The target is a 2'-5' RNA ligase family protein from Cyanophyceae.

Target sequence: MSQSSAPLVLTLKLDGHSFDRFNSLRQQHFPPERNFLPAHITLFHALPSQHERSICHTLQEVCSQTSVLPLIFPTLRCLGNGVAIEVESSELLQIHQDLAYRWKNWLTPQDRQRYRSHITIQNKVSPEQARQLYDRLLPEWQLQQGQGEGLLLWYYKGGPWELVQEFGFSQTNNANK

Starting minibinder sequence: MMTKAEREMKEMNELREKLKPIFLKAVREILEEKGISGEELEKLVKDAEVEFERAWATIIGALFHDMEPLR

Computed backbone of the complex, before any changes:
């Protein structure tokens, strides 16, 4: 549809089971009065809207050549004022690196930082509350697995995000069919 | 029946809508004073609008931590 001046956010689409699990944790532990978003894995926080058509074209090209990604959720990280789930995937890291290189002149300082994929389940709480949640969840945390199914592009509108487009990954992996 | 955070977000969105045209008017006036006009002026003003929105998103991320950068 028509182009917006709103910055673009890019996230990874989680498989439904992983999304349900981690969104439930976010709903339980993120302060409800500040919880505008479901659980998510961000790749880029503020891509420039003037390049939306080019960004969409690149995403379609990359995603059409990308198989569903294996993900591991090995542990938690204490954020000081919250808790996040660590996400590990060499395939996701490679996609992020390729896109960051292609878009290098368009990245904000935040988006140029070393990429450490995660899912925030709590933020905007006291350090004591964050430590308490971390200490409670970590001993029971077992390595979990899931899949990334595509990329989601959003407009950042100052609150909840507005979906621009979903770009699905191929269900066929690179192994022999 | 708004929560405090919903009211704060609404106030920040209203501030953005108030400040953006003031900022862009100032940018346009400075560019015109430097002799820039026509299509070049409109492109530069549009670029400024895009950068204003990206900077604003960074501020909101920091205030609400929904998009917190890694440390």
């Amino acid at each position: 549809m028509s182009q917006s001046s709103a910055p673009l956010v890019l996230t990874l689409k989680l498989d439904g089971h992983s999304f349900d699990r981690f969104n439930s944790l976010r709903q339980q532990h993120f302060p409800p009065e500040r919880n505008f978003l479901p659980a998510h894995i961000t790749l880029f926080h503020a891509l420039p809207s003037q390049h939306e058509r080019s960004i969409c074209h690149t995403l379609q090209e990359v995603c059409s050549q990308t198989s569903v990604l294996p993900l591991i959720f090995p542990t938690l990280r204490c954020l000081g004022n919250g808790v996040a789930i660590e996400v590990e995937s060499s395939e996701l890291l490679q996609i992020h690196q390729d896109l960051a290189y292609r878009w290098k002149n368009w990245l904000t300082p935040q988006d140029r930082q070393r990429y450490r994929s995660h899912i925030t389940i709590q933020n905007k709480v006291s350090p004591e509350q964050a430590r308490q949640l971390y200490d409670r969840l970590l001993p029971e945390w077992q390595l979990q697995q899931g899949q990334g199914e595509g990329l989601l592009l959003w407009y950042y509108k100052g609150g909840p995000w507005e979906l621009v487009q979903e770009f699905g990954f191929s269900q066929t992996n690179n192994a022999n069919k | 029946m708004m929560t405090k955070a919903e009211r704060e977000m609404k106030e920040m969105n209203e501030l953005r809508e108030k400040l953006k045209p003031i900022f862009l008017k100032a940018v346009r006036e400075i560019l015109e004073e430097k002799g820039i006009s026509g299509e070049e002026l409109e492109k530069l003003v549009k670029d400024a609008e895009v950068e204003f929105e990206r900077a604003w998103a960074t501020i909101i991320g920091a205030l609400f931590h929904d998009m917190e950068p890694l440390r």

Every structure and binding verdict here is computed, not measured.

The binder's Ala5 rests against target Phe36, while its Asp47 grazes target Gln50. Do valine in place of Ala5 and glycine in place of Asp47 make this a better binder?

Prediction: No, it's about the same. Val5 also reaches target Glu33 and Arg34, but binder Met9 leaves target Gly158 and Gly159, perhaps an even trade. The template, meaning the best design so far, remains the starting sequence.

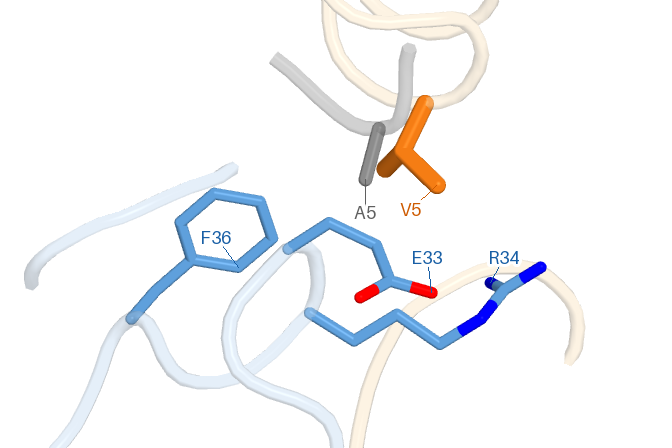
Valine in place of Ala5 beside target Glu33, Arg34 and Phe36, with the old side chain gray, the new orange and the target blue. In every panel, a dashed line is a polar contact in that particular model; the text counts only contacts that most of the models share.

Binder Lys46 brushes target Ser5, and binder Leu70 lies against target His118. Where does a mutant with asparagine in place of Lys46 and tyrosine in place of Leu70 stand?

Prediction: Level with the template, which is kept. Asn46 meets the target's Met1, while Tyr70 only skims target Arg77 and Arg116. Neither original side chain seems essential.

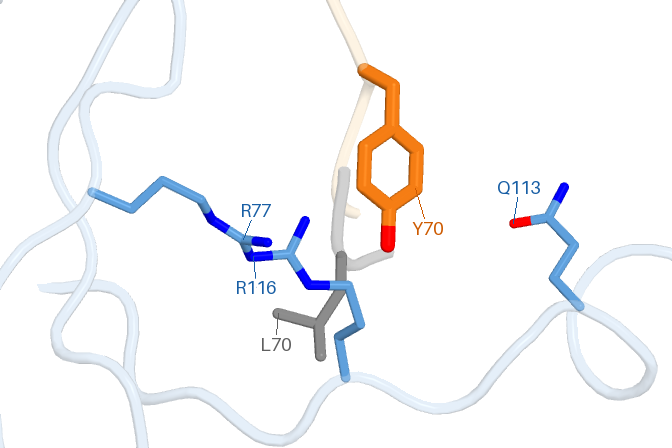
Tyrosine in place of Leu70, overlaid near target Arg77, Gln113 and Arg116.

Arg54, in the binder's second helix, presses against target Pro7 and Pro48 and hydrogen-bonds to the target backbone at Ala46 and Trp106. Is binding lost with leucine in place of Arg54?

Prediction: Yes, binding declines, and no reliable bound structure emerges. A leucine side chain cannot donate hydrogen bonds, which probably explains the loss.

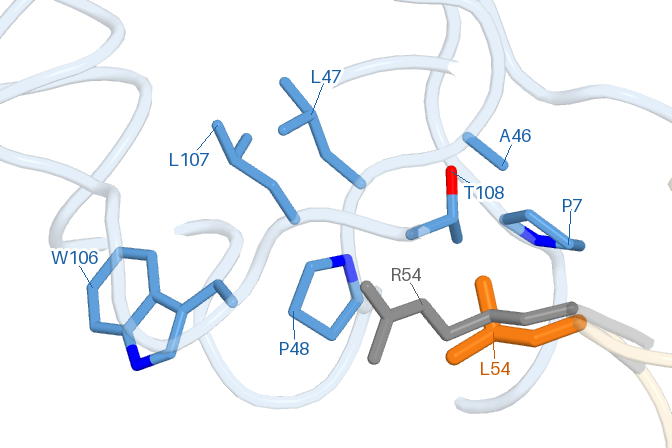
Leucine in place of Arg54, with target Pro7, Ala46, Pro48 and Trp106.

In the binder's first helix, Glu6 grazes target Phe36, and Asn13 grazes target Lys157 and Gly158. Would you expect arginine in place of Glu6 and serine in place of Asn13 to loosen the hold?

Prediction: No, the hold is essentially unchanged, and the template stays. The mutant's placement is too uncertain for contacts to explain why.

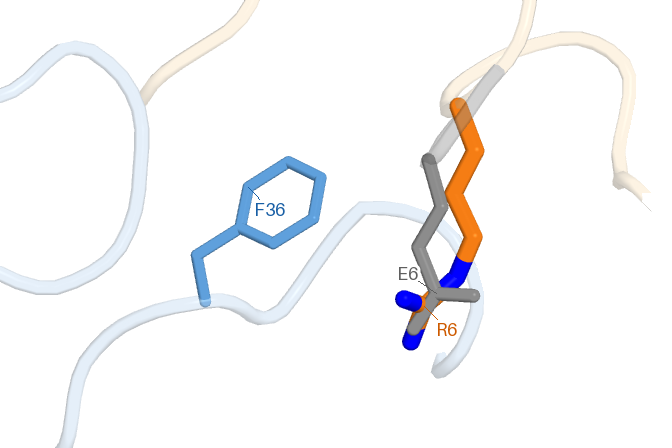
Arginine in place of Glu6, with target Phe36.

Thr58, in the binder's second helix, has no consistent partner. Would tyrosine in place of Thr58 hurt the grip?

Prediction: No, binding should hold steady. The larger ring reaches target Gln110, but that contact apparently adds little here, and the swap is set aside.

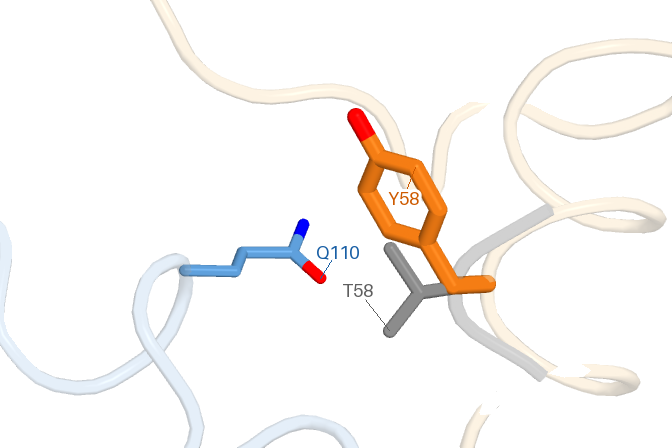
Tyrosine in place of Thr58, with target Gln110.

His65, in the loop after the binder's second helix, only brushes target Lys124. Is leucine in place of His65 expected to keep, gain or lose binding?

Prediction: Likely to gain, so this mutant becomes the template. Leu65 settles against target Phe36 and Tyr156, whose aromatic rings plausibly favor a nonpolar neighbor. Binder Glu6 also meets target Phe36, and binder Asn13 hydrogen-bonds to the backbone of target Gly158.

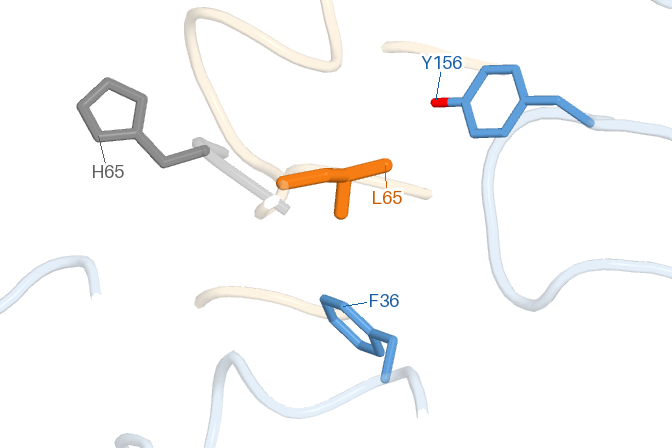
Leucine in place of His65, overlaid near target Phe36 and Tyr156.

Binder Lys46 skims target Ser4 and Ser5. The loop's Met67 leans on target His45, and its backbone hydrogen-bonds to that residue and target Gln110. Do arginine in place of Lys46 and tryptophan in place of Met67 make a better binder?

Prediction: No, it's much the same, and the template stands. Arg46 finds no steady partner. Trp67 meets target Tyr156 but gives up methionine's contacts, possibly cancelling any benefit.

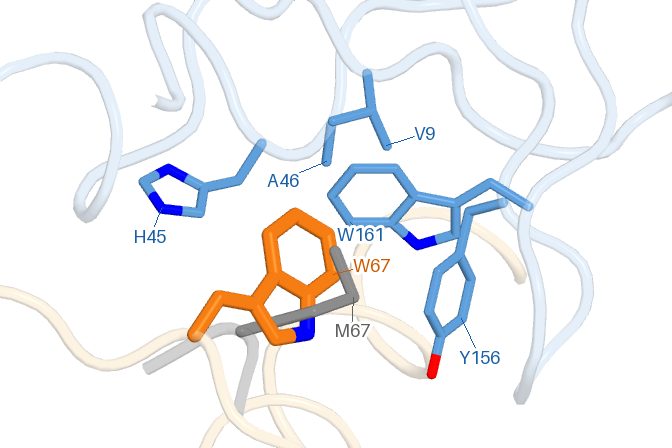
Tryptophan in place of Met67, with target Val9, His45, Tyr156 and Trp161.

Binder Phe52 has no lasting target contact, Met67 still holds target His45 and Gln110, and Leu70 now touches target Arg77, Leu79 and His118. Where does a mutant stand with tyrosine in place of Phe52, tryptophan in place of Met67 and valine in place of Leu70?

Prediction: Ahead of the template, and all three swaps carry forward. Trp67 nestles among target Val9, His45, Tyr156 and Trp161, Val70 grazes target Gln113, and Tyr52 stays unengaged. New hydrogen bonds join binder Leu65's backbone to target Lys124 and binder Glu68 to target Asn123, although the first helix loses its contact with target Glu33 and its salt bridge to target Arg34. Filling the aromatic pocket may help, but the previous mutant also had Trp67, so credit belongs to the combination.

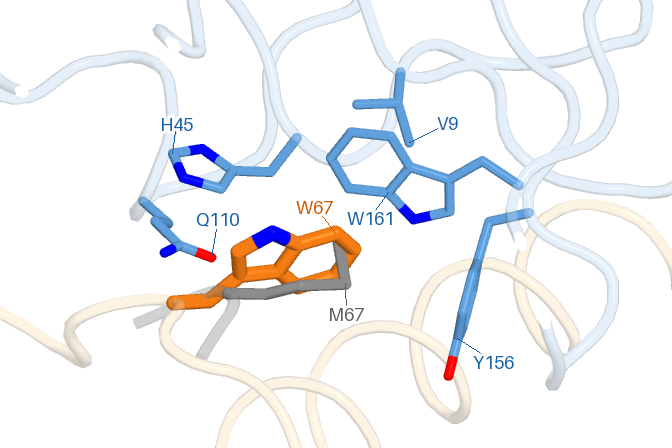
Tryptophan in place of Met67, with target Val9, His45, Gln110, Tyr156 and Trp161.

Binder Arg54 still lies against target Pro7 and Pro48 and bonds to the target backbone. Is binding lost with phenylalanine in place of Arg54?

Prediction: Yes, binding declines sharply, leaving no trustworthy pose. With both leucine and phenylalanine falling short, hydrophobic bulk seems no substitute for arginine's reach and hydrogen bonds.

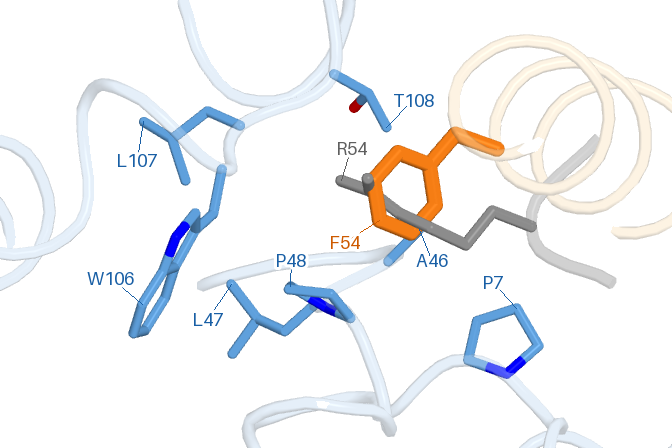
Phenylalanine in place of Arg54, with target Pro7, Ala46, Pro48 and Trp106.

Ile60, in the binder's second helix, sits against target Tyr156. Would you expect leucine in place of Ile60 to loosen the hold?

Prediction: No, it tightens it, and Leu60 joins the template. It touches the same tyrosine, while binder Leu65 shifts from target Phe36 to Trp161. Leucine branches farther from the backbone, which may suit both the helix and the local packing.

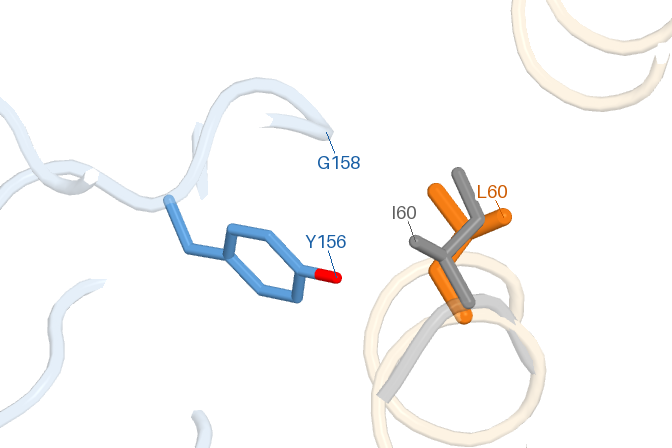
Leucine in place of Ile60, with target Tyr156 and Gly158.

Binder Met9 touches target Phe36, while the loop's Asp66 forms a salt bridge with target Arg26 and contacts target Phe30 and Thr120. Would phenylalanine in place of Met9 and glutamine in place of Asp66 hurt the grip?

Prediction: Yes, they would weaken binding greatly, and the mutant cannot be placed reliably. Losing the negative charge opposite Arg26 is a plausible cause, though the bulkier Phe9 could also contribute.

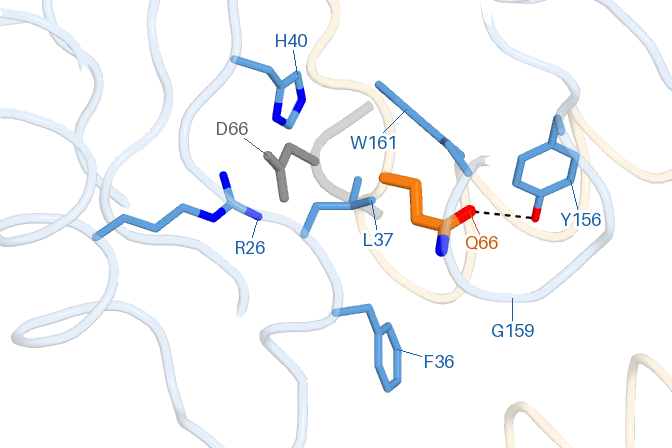
Glutamine in place of Asp66, with target Arg26, Phe36, Leu37 and His40.

The binder's Met1 has no regular partner, its Glu53 touches target Ser5 and Pro7, and its Leu65 meets target Leu37, Tyr156 and Trp161. Should lysine in place of Met1, aspartate in place of Glu53 and histidine in place of Leu65 keep, gain or lose binding?

Prediction: Likely to lose. Lys1 stays unengaged, Asp53 hydrogen-bonds to target Ser5, and both it and binder Ala57 lose target Pro7. His65 hydrogen-bonds to target Tyr156 and Lys124 but trades target Leu37 and Trp161 for Phe36. The added bonds seem not to repay the lost nonpolar packing, though no single swap can be blamed.

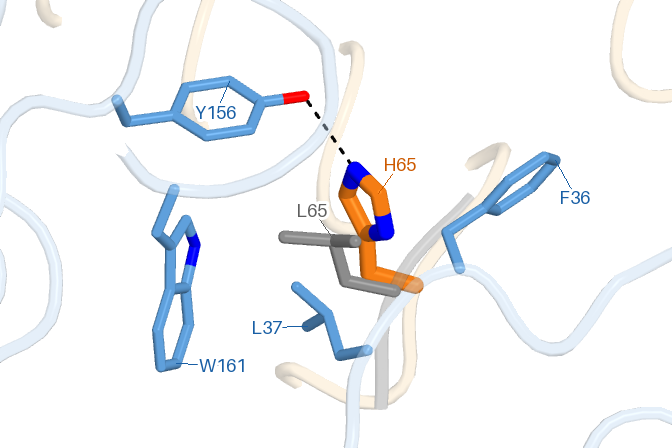
Histidine in place of Leu65, with target Phe36, Leu37, Tyr156 and Trp161.

At the end of the binder's second helix, Leu63's backbone hydrogen-bonds to target Arg34, and Phe64 skims target Arg34, Phe36 and Lys124. Do glutamate in place of Leu63 and leucine in place of Phe64 make a better binder?

Prediction: No, a worse one. Both new residues only graze the target, and the backbone bond disappears. That loss may outweigh the restored salt bridge between binder Glu8 and target Arg34.

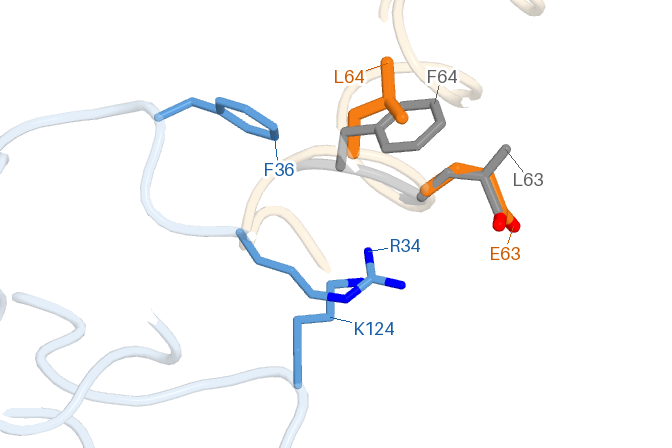
Glutamate in place of Leu63 and leucine in place of Phe64, with target Arg34, Phe36 and Lys124.

Binder Lys46 brushes target Gln3, Ser4 and Ser5, while binder Thr58 still lacks a partner. Where do arginine in place of Lys46 and tyrosine in place of Thr58 leave the design?

Prediction: Ahead of the template, so both are adopted. Arg46 hydrogen-bonds to the backbone of target Ser4 and rests on Ser5, while Tyr58 reaches target Gln110. Each appeared earlier without a gain, so they may need each other or the intervening swaps.

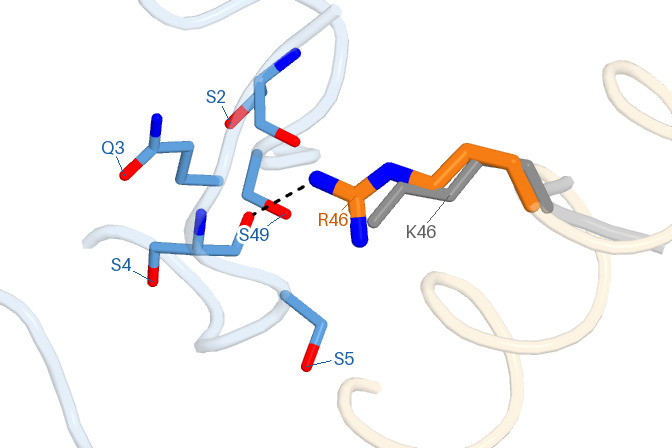
Arginine in place of Lys46, with target Gln3, Ser4, Ser5 and Ser49.

Binder Ala57 fits against target Pro7 and Tyr156, and neighboring Tyr58 lies on target Gln110. Is binding lost with glycine in place of Ala57 and threonine in place of Tyr58?

Prediction: Yes, binding declines. Gly57 hardly reaches its partners, Thr58 loses Gln110, and binder Glu53 and Val70 slip off target Pro7 and Pro109, respectively. Thinner packing is a likely cause, and glycine may also destabilize the helix.

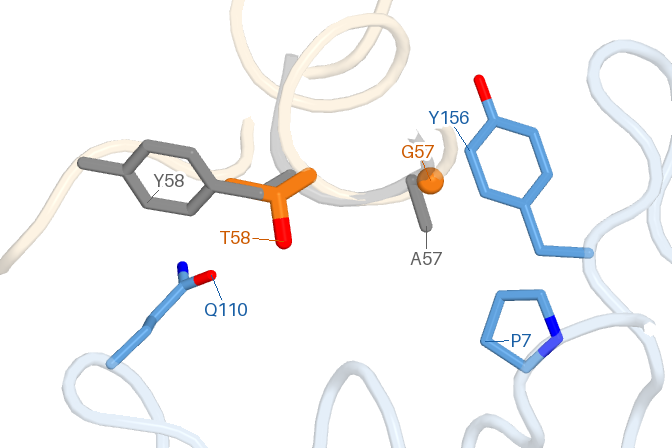
Glycine in place of Ala57 and threonine in place of Tyr58, with target Pro7, Gln110 and Tyr156.

Binder Asn13 hydrogen-bonds to the backbone of target Gly158, while binder Phe64 lightly touches target Arg34 and Phe36. Would you expect threonine in place of Asn13 and glutamate in place of Phe64 to loosen the hold?

Prediction: Yes, it loosens greatly, with no dependable pose. Asparagine's bond may matter, or Phe64 may support the binder's own fold, but the paired swaps leave this unresolved.

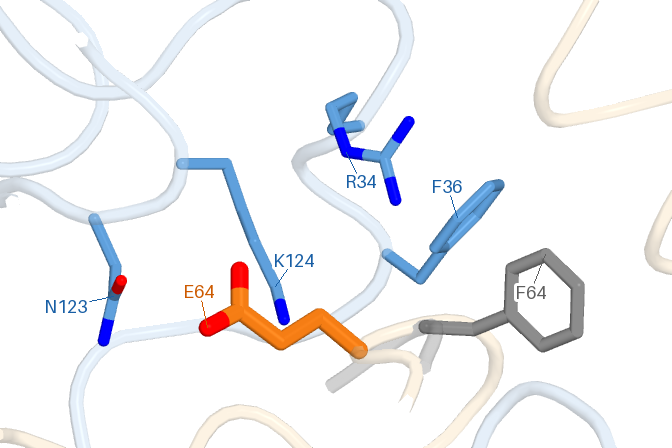
Glutamate in place of Phe64, overlaid on the template's pose near target Arg34, Phe36, Asn123 and Lys124.

The binder's Met1 makes no sustained target contact. Would glycine in place of Met1 hurt the grip?

Prediction: No, binding should hold steady, presumably because Gly1 is equally uninvolved. The template is retained.

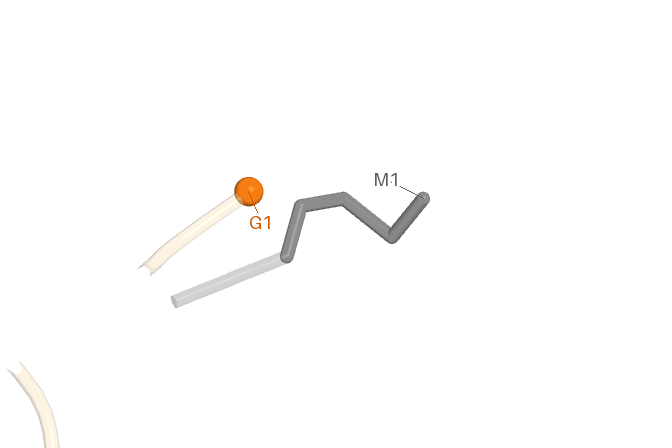
Glycine in place of Met1, with no target residue near enough to draw.

Binder Ala57 touches target Pro7 and Tyr156, and binder Val70 touches target Pro109 and Gln110. The loop's Asp66 pairs with target Arg26, hydrogen-bonds to target Thr120 and contacts target Phe30 and Asn123. Should isoleucine in place of Ala57, glutamate in place of Asp66 and glutamine in place of Val70 keep, gain or lose binding?

Prediction: Likely to lose, and by a wide margin. Ile57 adds target Ala46, and Gln70 moves to target Gln113. Glu66 keeps the salt bridge but hydrogen-bonds to target His40 instead, leaving Phe30 and Asn123. Elsewhere, contacts with target Ser5 and Phe36 are lost, suggesting that the larger side chains together push the binder out of position.

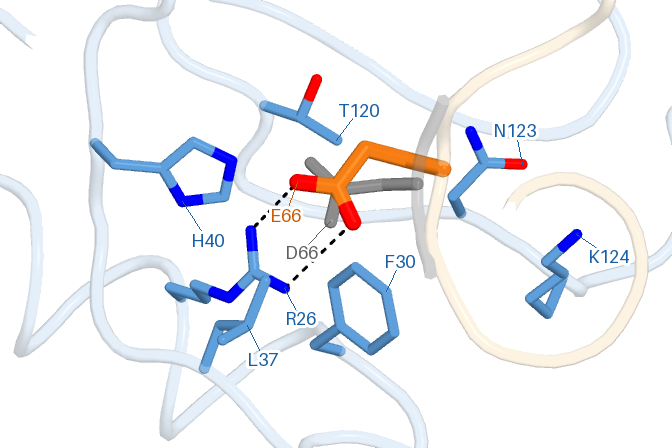
Glutamate in place of Asp66, with target Arg26, Phe30, His40, Thr120 and Asn123.

The best design carries Arg46, Tyr52, Tyr58, Leu60, Leu65, Trp67 and Val70. Its interface is modelled with confidence, and it is predicted to bind far better than the starting design.

Final sequence: MMTKAEREMKEMNELREKLKPIFLKAVREILEEKGISGEELEKLVRDAEVEYERAWAYILGALFLDWEPVR

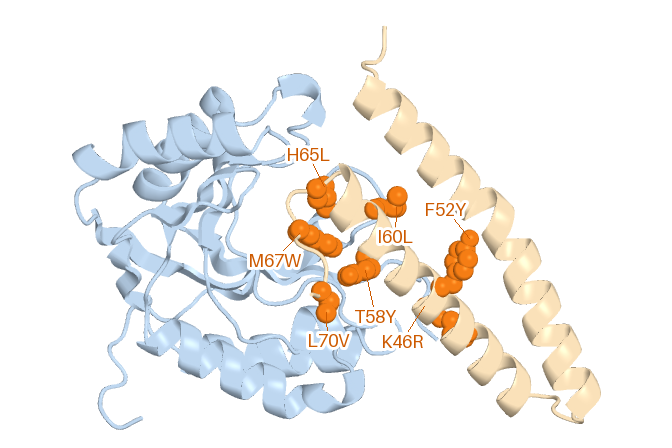
The final complex, with the target pale blue, the binder pale orange and the changed side chains as orange spheres.

The predictions favor nonpolar side chains around target Tyr156 and Trp161: leucine at binder positions 60 and 65, each helpful as a single swap, and tryptophan at 67, supported only in combination. They favor Arg54 for bonding to the target backbone and, less certainly, the short, acidic Asp66 opposite target Arg26. Binder Arg46 and Tyr58 together extend the interface to target Ser4, Ser5 and Gln110, while the first helix covers target Phe36.

They argue against hydrophobic replacements at binder position 54. Mutants with several swaps also suggest keeping Asn13, a small alanine at 57 and a compact valine at 70, and avoiding acids at 63 and 64 or a longer or neutral side chain at 66.